# Reshaping an antibody interface against a copper chaperone

The target is a copper chaperone from Bacteroidota, or possibly one domain of it.

Target sequence: MKTIELKIPNLKCMGCVNTVHSNLKKMDGVVNVDSNLSTKTTVVEYDENIVTPEAMVKTLGSIGYPVE

The binder is an antibody Fv, numbered sequentially along each chain.

Starting sequences: VH: EVQLVESGGGLVKPGGSLRLSCAASGFTFDKSVMSWVRQTPEKRLEWVATIMQKGAYKYFPDSVQGRFTISRDNAKNSLYLQMNSLRAEDTAVYYCARFVVKGGESYLDSWGQGTTVTVSS VL: DIVMTQTPLSLSVTPGQPASISCKSSQSLLNSDGNNYLNWYLQKPGQSPQLLIYLASNRFSGVPDRFSGSGSGTDFTLKISRVEAEDVGVYYCLQLVELPYTFGGGTKVEIK

Folding the sequences together gives this model.
């Protein structure tokens, strides 16, 4: 299990958080997702043998929430 | 049936402290984002605080940042607002509200009846 | 902070006549998901606020169809097609696109 912090500049509102969380939680290997609107960051706990940060970044970019 | 009941309001002197409580029922409290909103004597509505479902993240406007703390006890279905260093401009009716975030929807759908805080010498 | 400006400040309406309330924001409320995060509330005398419209144009459950919301970006309108006695109170708009969340100053609707 690993944890990563993703900086997401478009993370501005509670609806944004819901959209990001829903799409990340659908990915096999994602265990936990938490977001901070003050810092515009999402912390993901994941199984590194199942999913990669690159896959998360690609998914988020495709739905309008590109990672820095 | 969603119910939110605020308590703990009263008269307090400037610089004083007060703790508000909100008892929740009729919904899954630990899966809901919760907020405090206040209404001034001039009838303006002001957002005061929001707390995420697990209580790890909390948000405040600059006007109360550092003076107010929001907390929740999910085992007791209770929301709290600790107000310190109170000022005259904090005089208001304080509402507890459920913040619905669902599939891109975002709104405050349920509000309590409010509890009155008066800050006066 | 996003400033929300409501006009008019008050409105006196003959029963059965239409009413229109404007809410203008200092910044766009259109989010990257295509939604306008603008909600409308009614506070009836002696009551707490109740939700009428969310995402600019969607009626909340149980809200009569005489209420409609429209607009996008910075200019939003709430319309009541035929005002009834139960519609009196103060109407507020609220933006939820960006912290800090901010309300309009309110529009009082009365029956004359």
């Amino acid at each position: 299990m690993k944890t990563i912090e993703l900086k997401i500049p478009n993370l501005k509102c509670m609806g944004c958080v819901n959209t990001v969380h829903s799409n990340l939680k659908k990915m096999d290997g994602v265990v936990n997702v938490d977001s901070n609107l003050s810092t515009k960051t999402t912390v993901v706990e994941y199984d590194e043998n199942i999913v990669t940060p690159e896959a998360m970044v690609k998914t988020l970019g495709s739905i309008g929430y590109p990672v820095e | 049936e969603v119910q939110l009941v605020e308590s703990g309001g009263g008269l307090v002197k400037p610089g004083g402290s007060l703790r508000l409580s909100c008892a929740a029922s009729g919904f899954t409290f630990d899966k809901s984002v919760m907020s405090w909103v206040r209404q001034t004597p001039e009838k303006r509505l002001e957002w005061v605080a929001t707390i995420m479902q697990k209580g790890a993240y909390k948000y405040f406007p600059d006007s109360v940042q550092g003076r107010f703390t929001i907390s929740r006890d999910n085992a007791k279905n209770s929301l709290y607002l600790q107000m310190n260093s109170l000022r005259a401009e904090d005089t208001a009716v304080y509402y507890c509200a459920r913040f619905v975030v669902k599939g891109g929807e975002s709104y405050l759908d349920s509000w309590g009846q409010g509890t009155t805080v008066t800050v006066s010498s | 902070d996003i400033v929300m400006t409501q006009t008019p400040l008050s409105l006196s309406v003959t029963p059965g006549q239409p009413a229109s309330i404007s809410c203008k924001s200092s910044q766009s409320l259109l989010n990257s998901d295509g939604n306008n995060y603008l909600n409308w509330y009614l506070q009836k005398p002696g009551q707490s606020p109740q939700l009428l419209i969310y995402l600019a144009s969607n009626r909340f459950s149980g809200v009569p169809d005489r209420f409609s919301g429209s607009g996008s970006g910075t200019d939003f309108t709430l319309k009541i097609s035929r005002v009834e006695a139960e519609d009196v109170g103060v109407y507020y708009c609220l933006q939820l696109v960006e912290l800090p969340y901010t309300f309009g100053g309110g529009t009082k609707v009365e029956i004359k």

The site centres on the target's C13-M14-G15-C16 motif, where a loop runs into a helix, and extends to a neighbouring strand and loop, D34 to S38. At the start, heavy M52, F99 and V101 surround target M14, and light Y37 rests on target C13 and G15. Heavy Y57 lies along the strand, while heavy Y59 and light L99 meet target L37.

Every structure and binding effect here is computed, and none is measured. Each mutant is compared with the parent, the best design so far.

## Around the cysteine motif

The light Y37S mutant is predicted to bind less tightly than the parent. Serine removes the CDR-L1 ring that covers target C13 and G15. Losing that cover may be the cost, but the mutant's pose is too uncertain to tell.

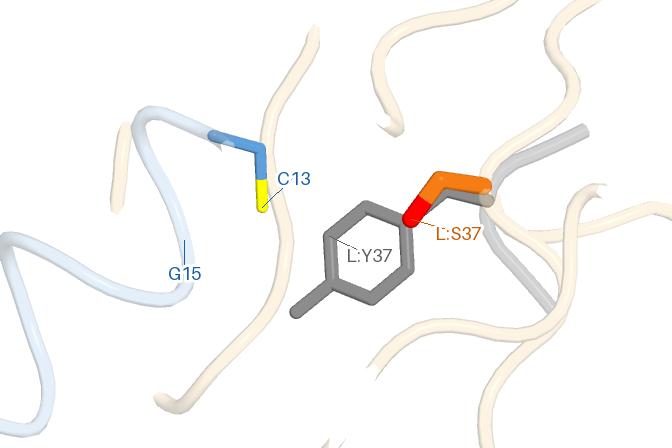
Light Y37S beside target C13 and G15, with the old side chain gray, the new one orange and target residues blue. Each close-up shows one of several predicted models, with close polar atoms joined by dashes; a bond that most other predictions lack is treated as absent in the text.

Swapping in heavy F99R is expected to weaken binding. The CDR-H3 phenylalanine lies against target M14, and the arginine cannot be placed reliably. A charged group is probably a poor substitute for an aromatic ring next to a nonpolar methionine.

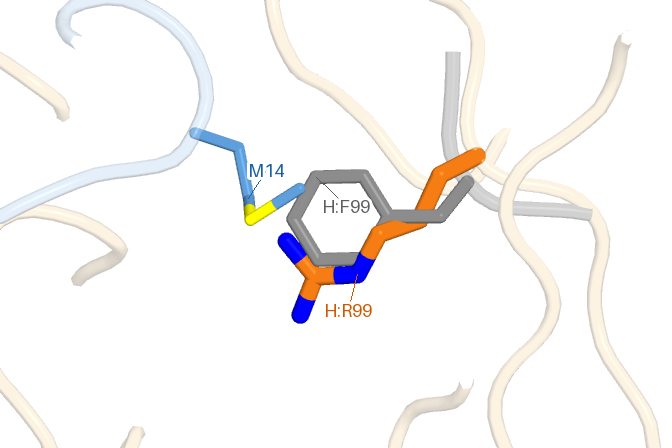
Heavy F99R near target M14, with the mutant laid onto the parent's pose.

Carrying heavy A56K and G104S together, the binder outperforms the parent in predicted binding. Heavy A56 has no stable contact, whereas lysine reaches from CDR-H2 to form a salt bridge with target D34. Heavy position 104 merely trades a graze of target N18 for one of G15. The charge pair is the more obvious explanation, but neither mutation is tested alone. Both pass into the new parent.

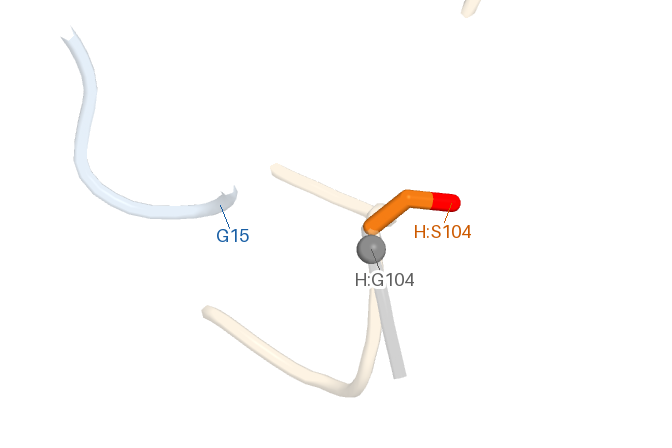
Heavy G104S beside target G15.

Heavy Y57L with heavy F99M seems to hurt binding in the model. The parent's rings lie on target D34 to N36 and on target M14, respectively, and the mutant has no dependable pose. Both replacements are hydrophobic, so flat aromatic shape may matter at one or both positions.

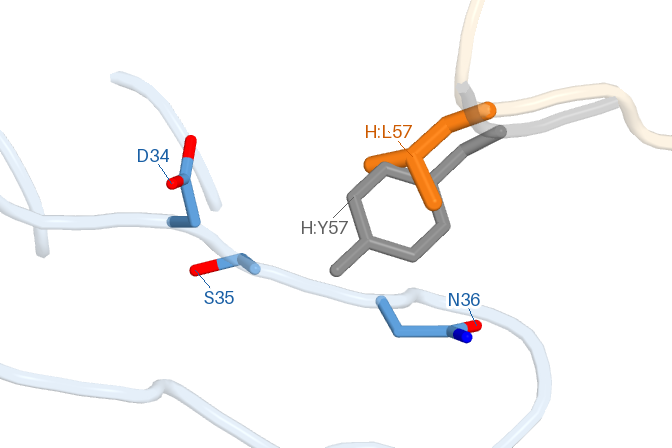
Heavy Y57L beside target D34, S35 and N36.

The heavy S106M mutant should, by prediction, bind less tightly than the parent. Serine only brushes target M14, while methionine packs against it. The added contact does not explain the loss, but it suggests that nonpolar bulk alone is not what this CDR-H3 position needs.

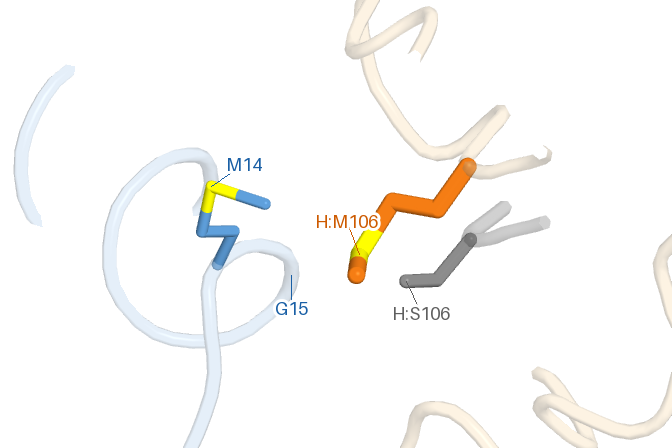
Heavy S106M beside target M14 and G15.

## The light-chain tyrosines and the methionine pocket

Swapping in light Y101T leaves a weaker predicted binder. The CDR-L3 tyrosine grazes target M14, and threonine makes no lasting contact. Elsewhere, heavy T50 gains contact with target M14, but heavy V101 loses it, heavy G103 loses its backbone hydrogen bond to target N18, and light Y37 leaves target C13. In this parent, the ring may help position its neighbours.

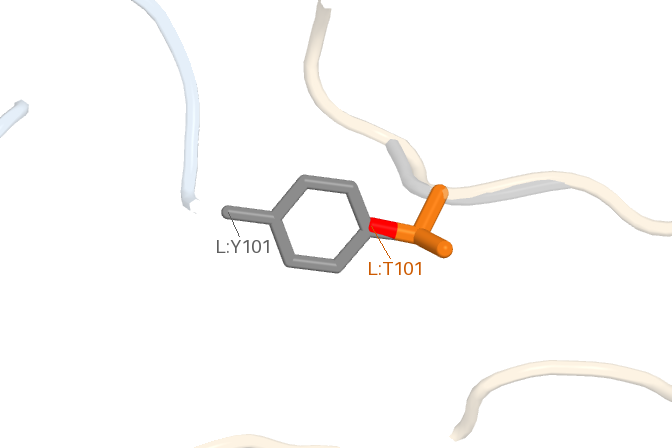
Light Y101T, with the parent laid onto the mutant's pose and no target residue near enough to draw.

With light Y37V, the binder surpasses the parent in computed binding. Valine gives up the tyrosine's contact with target C13 and makes no steady one of its own, but other CDR-L1 residues engage. Light N31 meets target C13, light S32 rests on target Y65, and light D33 hydrogen-bonds to target T19. Removing the ring may let the loop settle closer. Since serine here fared worse, albeit in an earlier parent, valine's branched, nonpolar shape may also support the loop. This mutant becomes the parent.

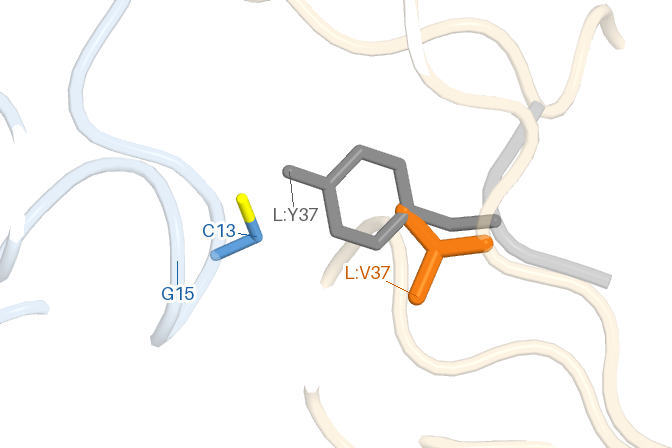
Light Y37V with target C13 and G15.

Heavy M52I seems to help modelled binding, and it is carried forward. Methionine presses on target M14, whereas isoleucine hardly reaches it, so the contacts do not account for the gain. One possibility is that a shorter, less flexible side chain fits better among the residues lining the pocket.

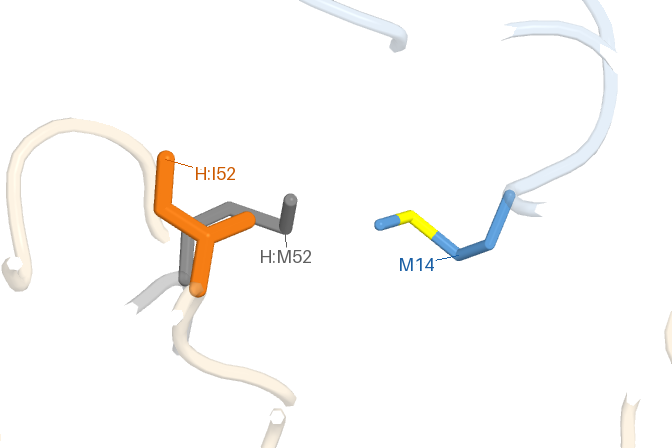
Heavy M52I beside target M14.

The light Y101D mutant is expected to bind about as well as the parent, which stays unchanged. Faint contacts with target M14 and L37 disappear. Heavy V101 gains target N18, while heavy Y59 loses target S38 and light N31 loses target C13. The ring therefore looks dispensable here. Its replacement by threonine was costly, but both the substitute and the parent differ between the two cases.

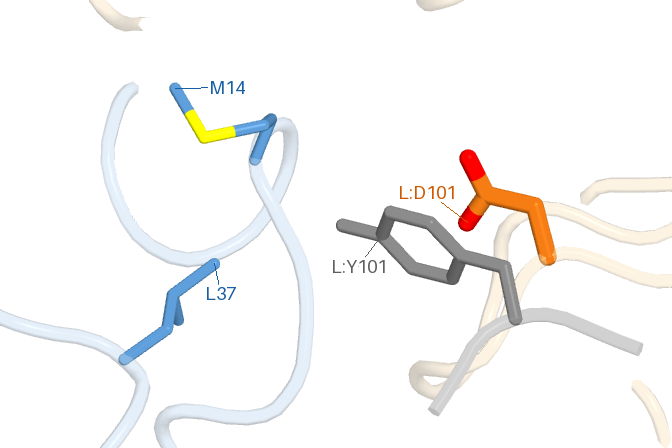
Light Y101D with target M14 and L37.

## Along the helix

Swapping in heavy S106E is predicted to make a stronger binder. Where serine skims target M14 and G15, glutamate packs against target C13 and M14 and hydrogen-bonds to the backbone of M14 and G15. Backbone NH groups at the start of a helix lack their usual partners and welcome a carboxylate. That would explain why methionine, with similar reach but no such group, brought no benefit. The glutamate joins the parent.

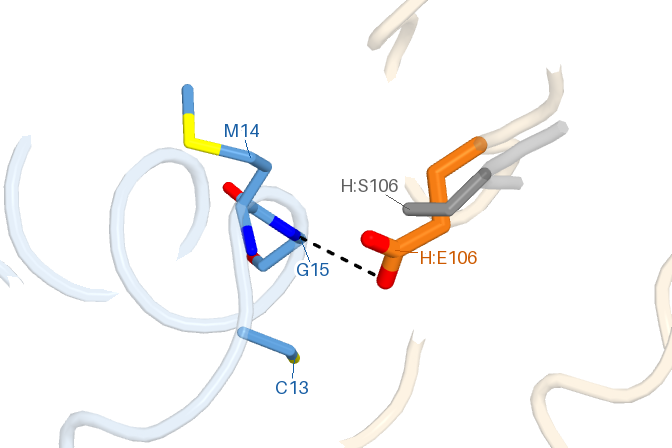
Heavy S106E beside target C13, M14 and G15.

Carrying light D33K, the binder falls far below the parent in predicted binding. Aspartate both packs against and hydrogen-bonds to target T19 and Y65, while lysine keeps only a bond to T19. Light N31 also loses target C13, and light S32 switches its hydrogen bond from target N10 to Y65, although heavy E106 gains packing on target G15. A long, positive side chain apparently disrupts a network suited to a short, acidic one.

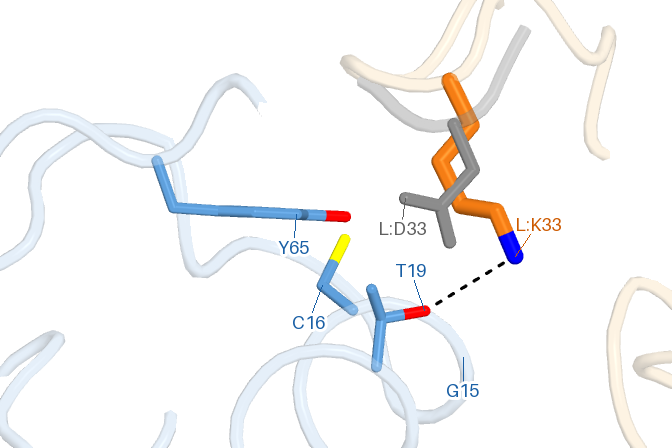
Light D33K with target G15, C16, T19 and Y65.

Heavy G103I seems neutral for computed binding and is not kept. Glycine's backbone hydrogen bond to target N18 goes, isoleucine finds no steady contact, and heavy E106 loses its packing on target C13. However, the backbone of heavy V101 now bonds to target N18, which may compensate.

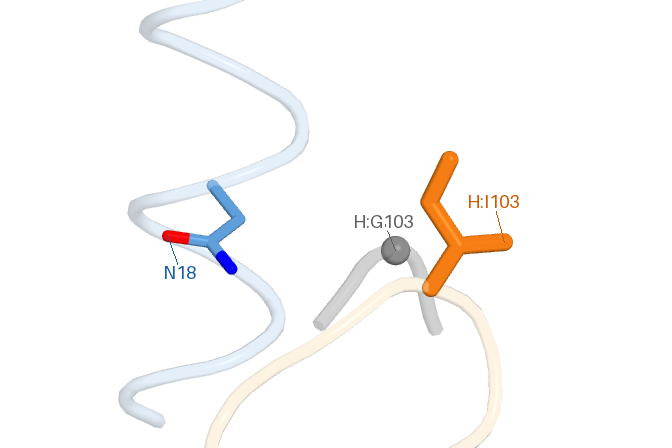
Heavy G103I near target N18.

## The pocket rim, flanking loops and strand

The mutant with heavy V33Y and light L96F is predicted to bind far less tightly than the parent. Heavy position 33 still rests on target M14, and light position 96 still only grazes target C13. New contacts link heavy Y59 to target M14, heavy E106 to target G15, and the backbones of light L99 and target K12. Meanwhile, light N31 loses target C13, and light S32 and D33 lose their hydrogen bonds to target N10 and Y65. Added bulk may shift the target away from CDR-L1, though neither mutation can be blamed alone.

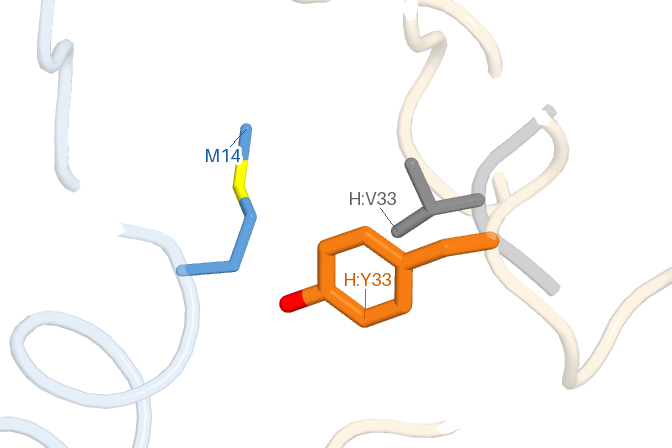
Heavy V33Y beside target M14.

Swapping in light E98R is expected to leave a much weaker binder. Glutamate lies against target K12, which arginine scarcely touches, and the hydrogen bond from light S32 moves to the backbone of target N10. Repulsion between arginine and lysine is a likely cause.

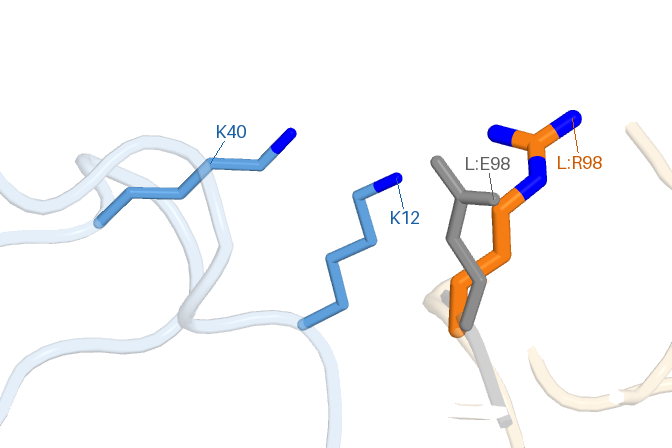
Light E98R with target K12 and K40.

With heavy Y57G and Y59R, the binder greatly underperforms the parent in modelled binding. Heavy Y57 covers target D34 to N36, while heavy Y59 covers target L37 and S38 and hydrogen-bonds to the L37 backbone. The mutant yields no trustworthy pose. Removing both rings probably strips away a broad supporting surface, but their separate contributions are unknown.

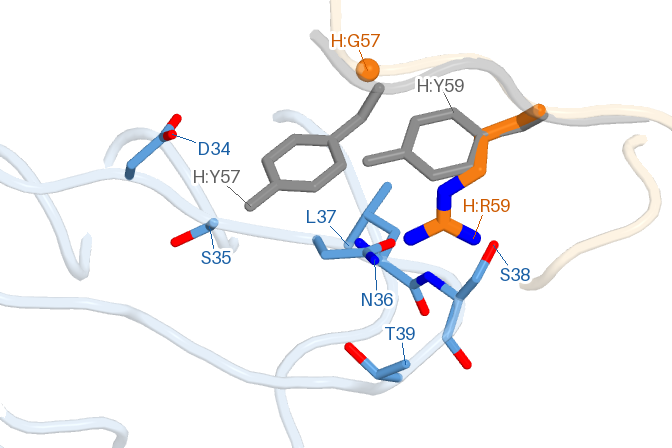
Heavy Y57G and Y59R near target D34 to T39, with the mutant laid onto the parent's pose.

## The whole interface

The best design carries heavy M52I, A56K, G104S and S106E, plus light Y37V. It is predicted to bind far better than the starting design, and its interface is modelled with confidence.

Final sequences: VH: EVQLVESGGGLVKPGGSLRLSCAASGFTFDKSVMSWVRQTPEKRLEWVATIIQKGKYKYFPDSVQGRFTISRDNAKNSLYLQMNSLRAEDTAVYYCARFVVKGSEEYLDSWGQGTTVTVSS VL: DIVMTQTPLSLSVTPGQPASISCKSSQSLLNSDGNNVLNWYLQKPGQSPQLLIYLASNRFSGVPDRFSGSGSGTDFTLKISRVEAEDVGVYYCLQLVELPYTFGGGTKVEIK

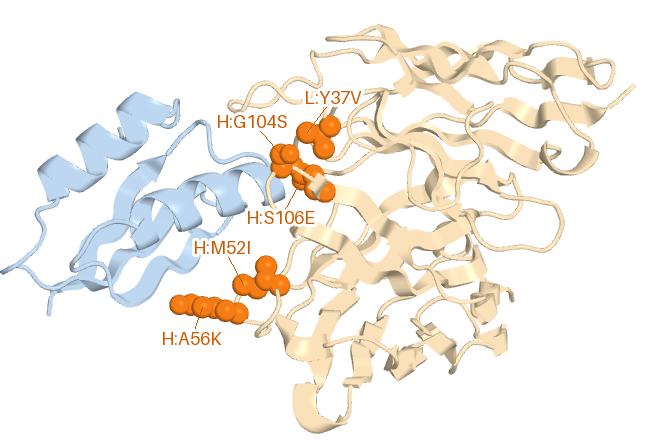
The final complex, with the target pale blue, the binder pale orange and side chains that differ from the start as orange spheres.

The predictions favor a nonpolar pocket around target M14, formed by heavy V33, F99 and V101, with heavy I52 at its edge. Beside it, they favor a carboxylate at heavy 106 to meet the backbone at the start of the helix. Along the target's strand and following loop, the preferred design keeps tyrosines at heavy 57 and 59 and pairs heavy K56 with target D34, though the evidence for these comes from double mutants.

On the light chain, the predictions favor valine over tyrosine or serine at position 37, with the short, polar N31, S32 and D33 engaging the target, and an acidic light E98 beside target K12. They argue against positive charge at heavy 99, light 33 or light 98, methionine at heavy 106, and large rings added together at heavy 33 and light 96.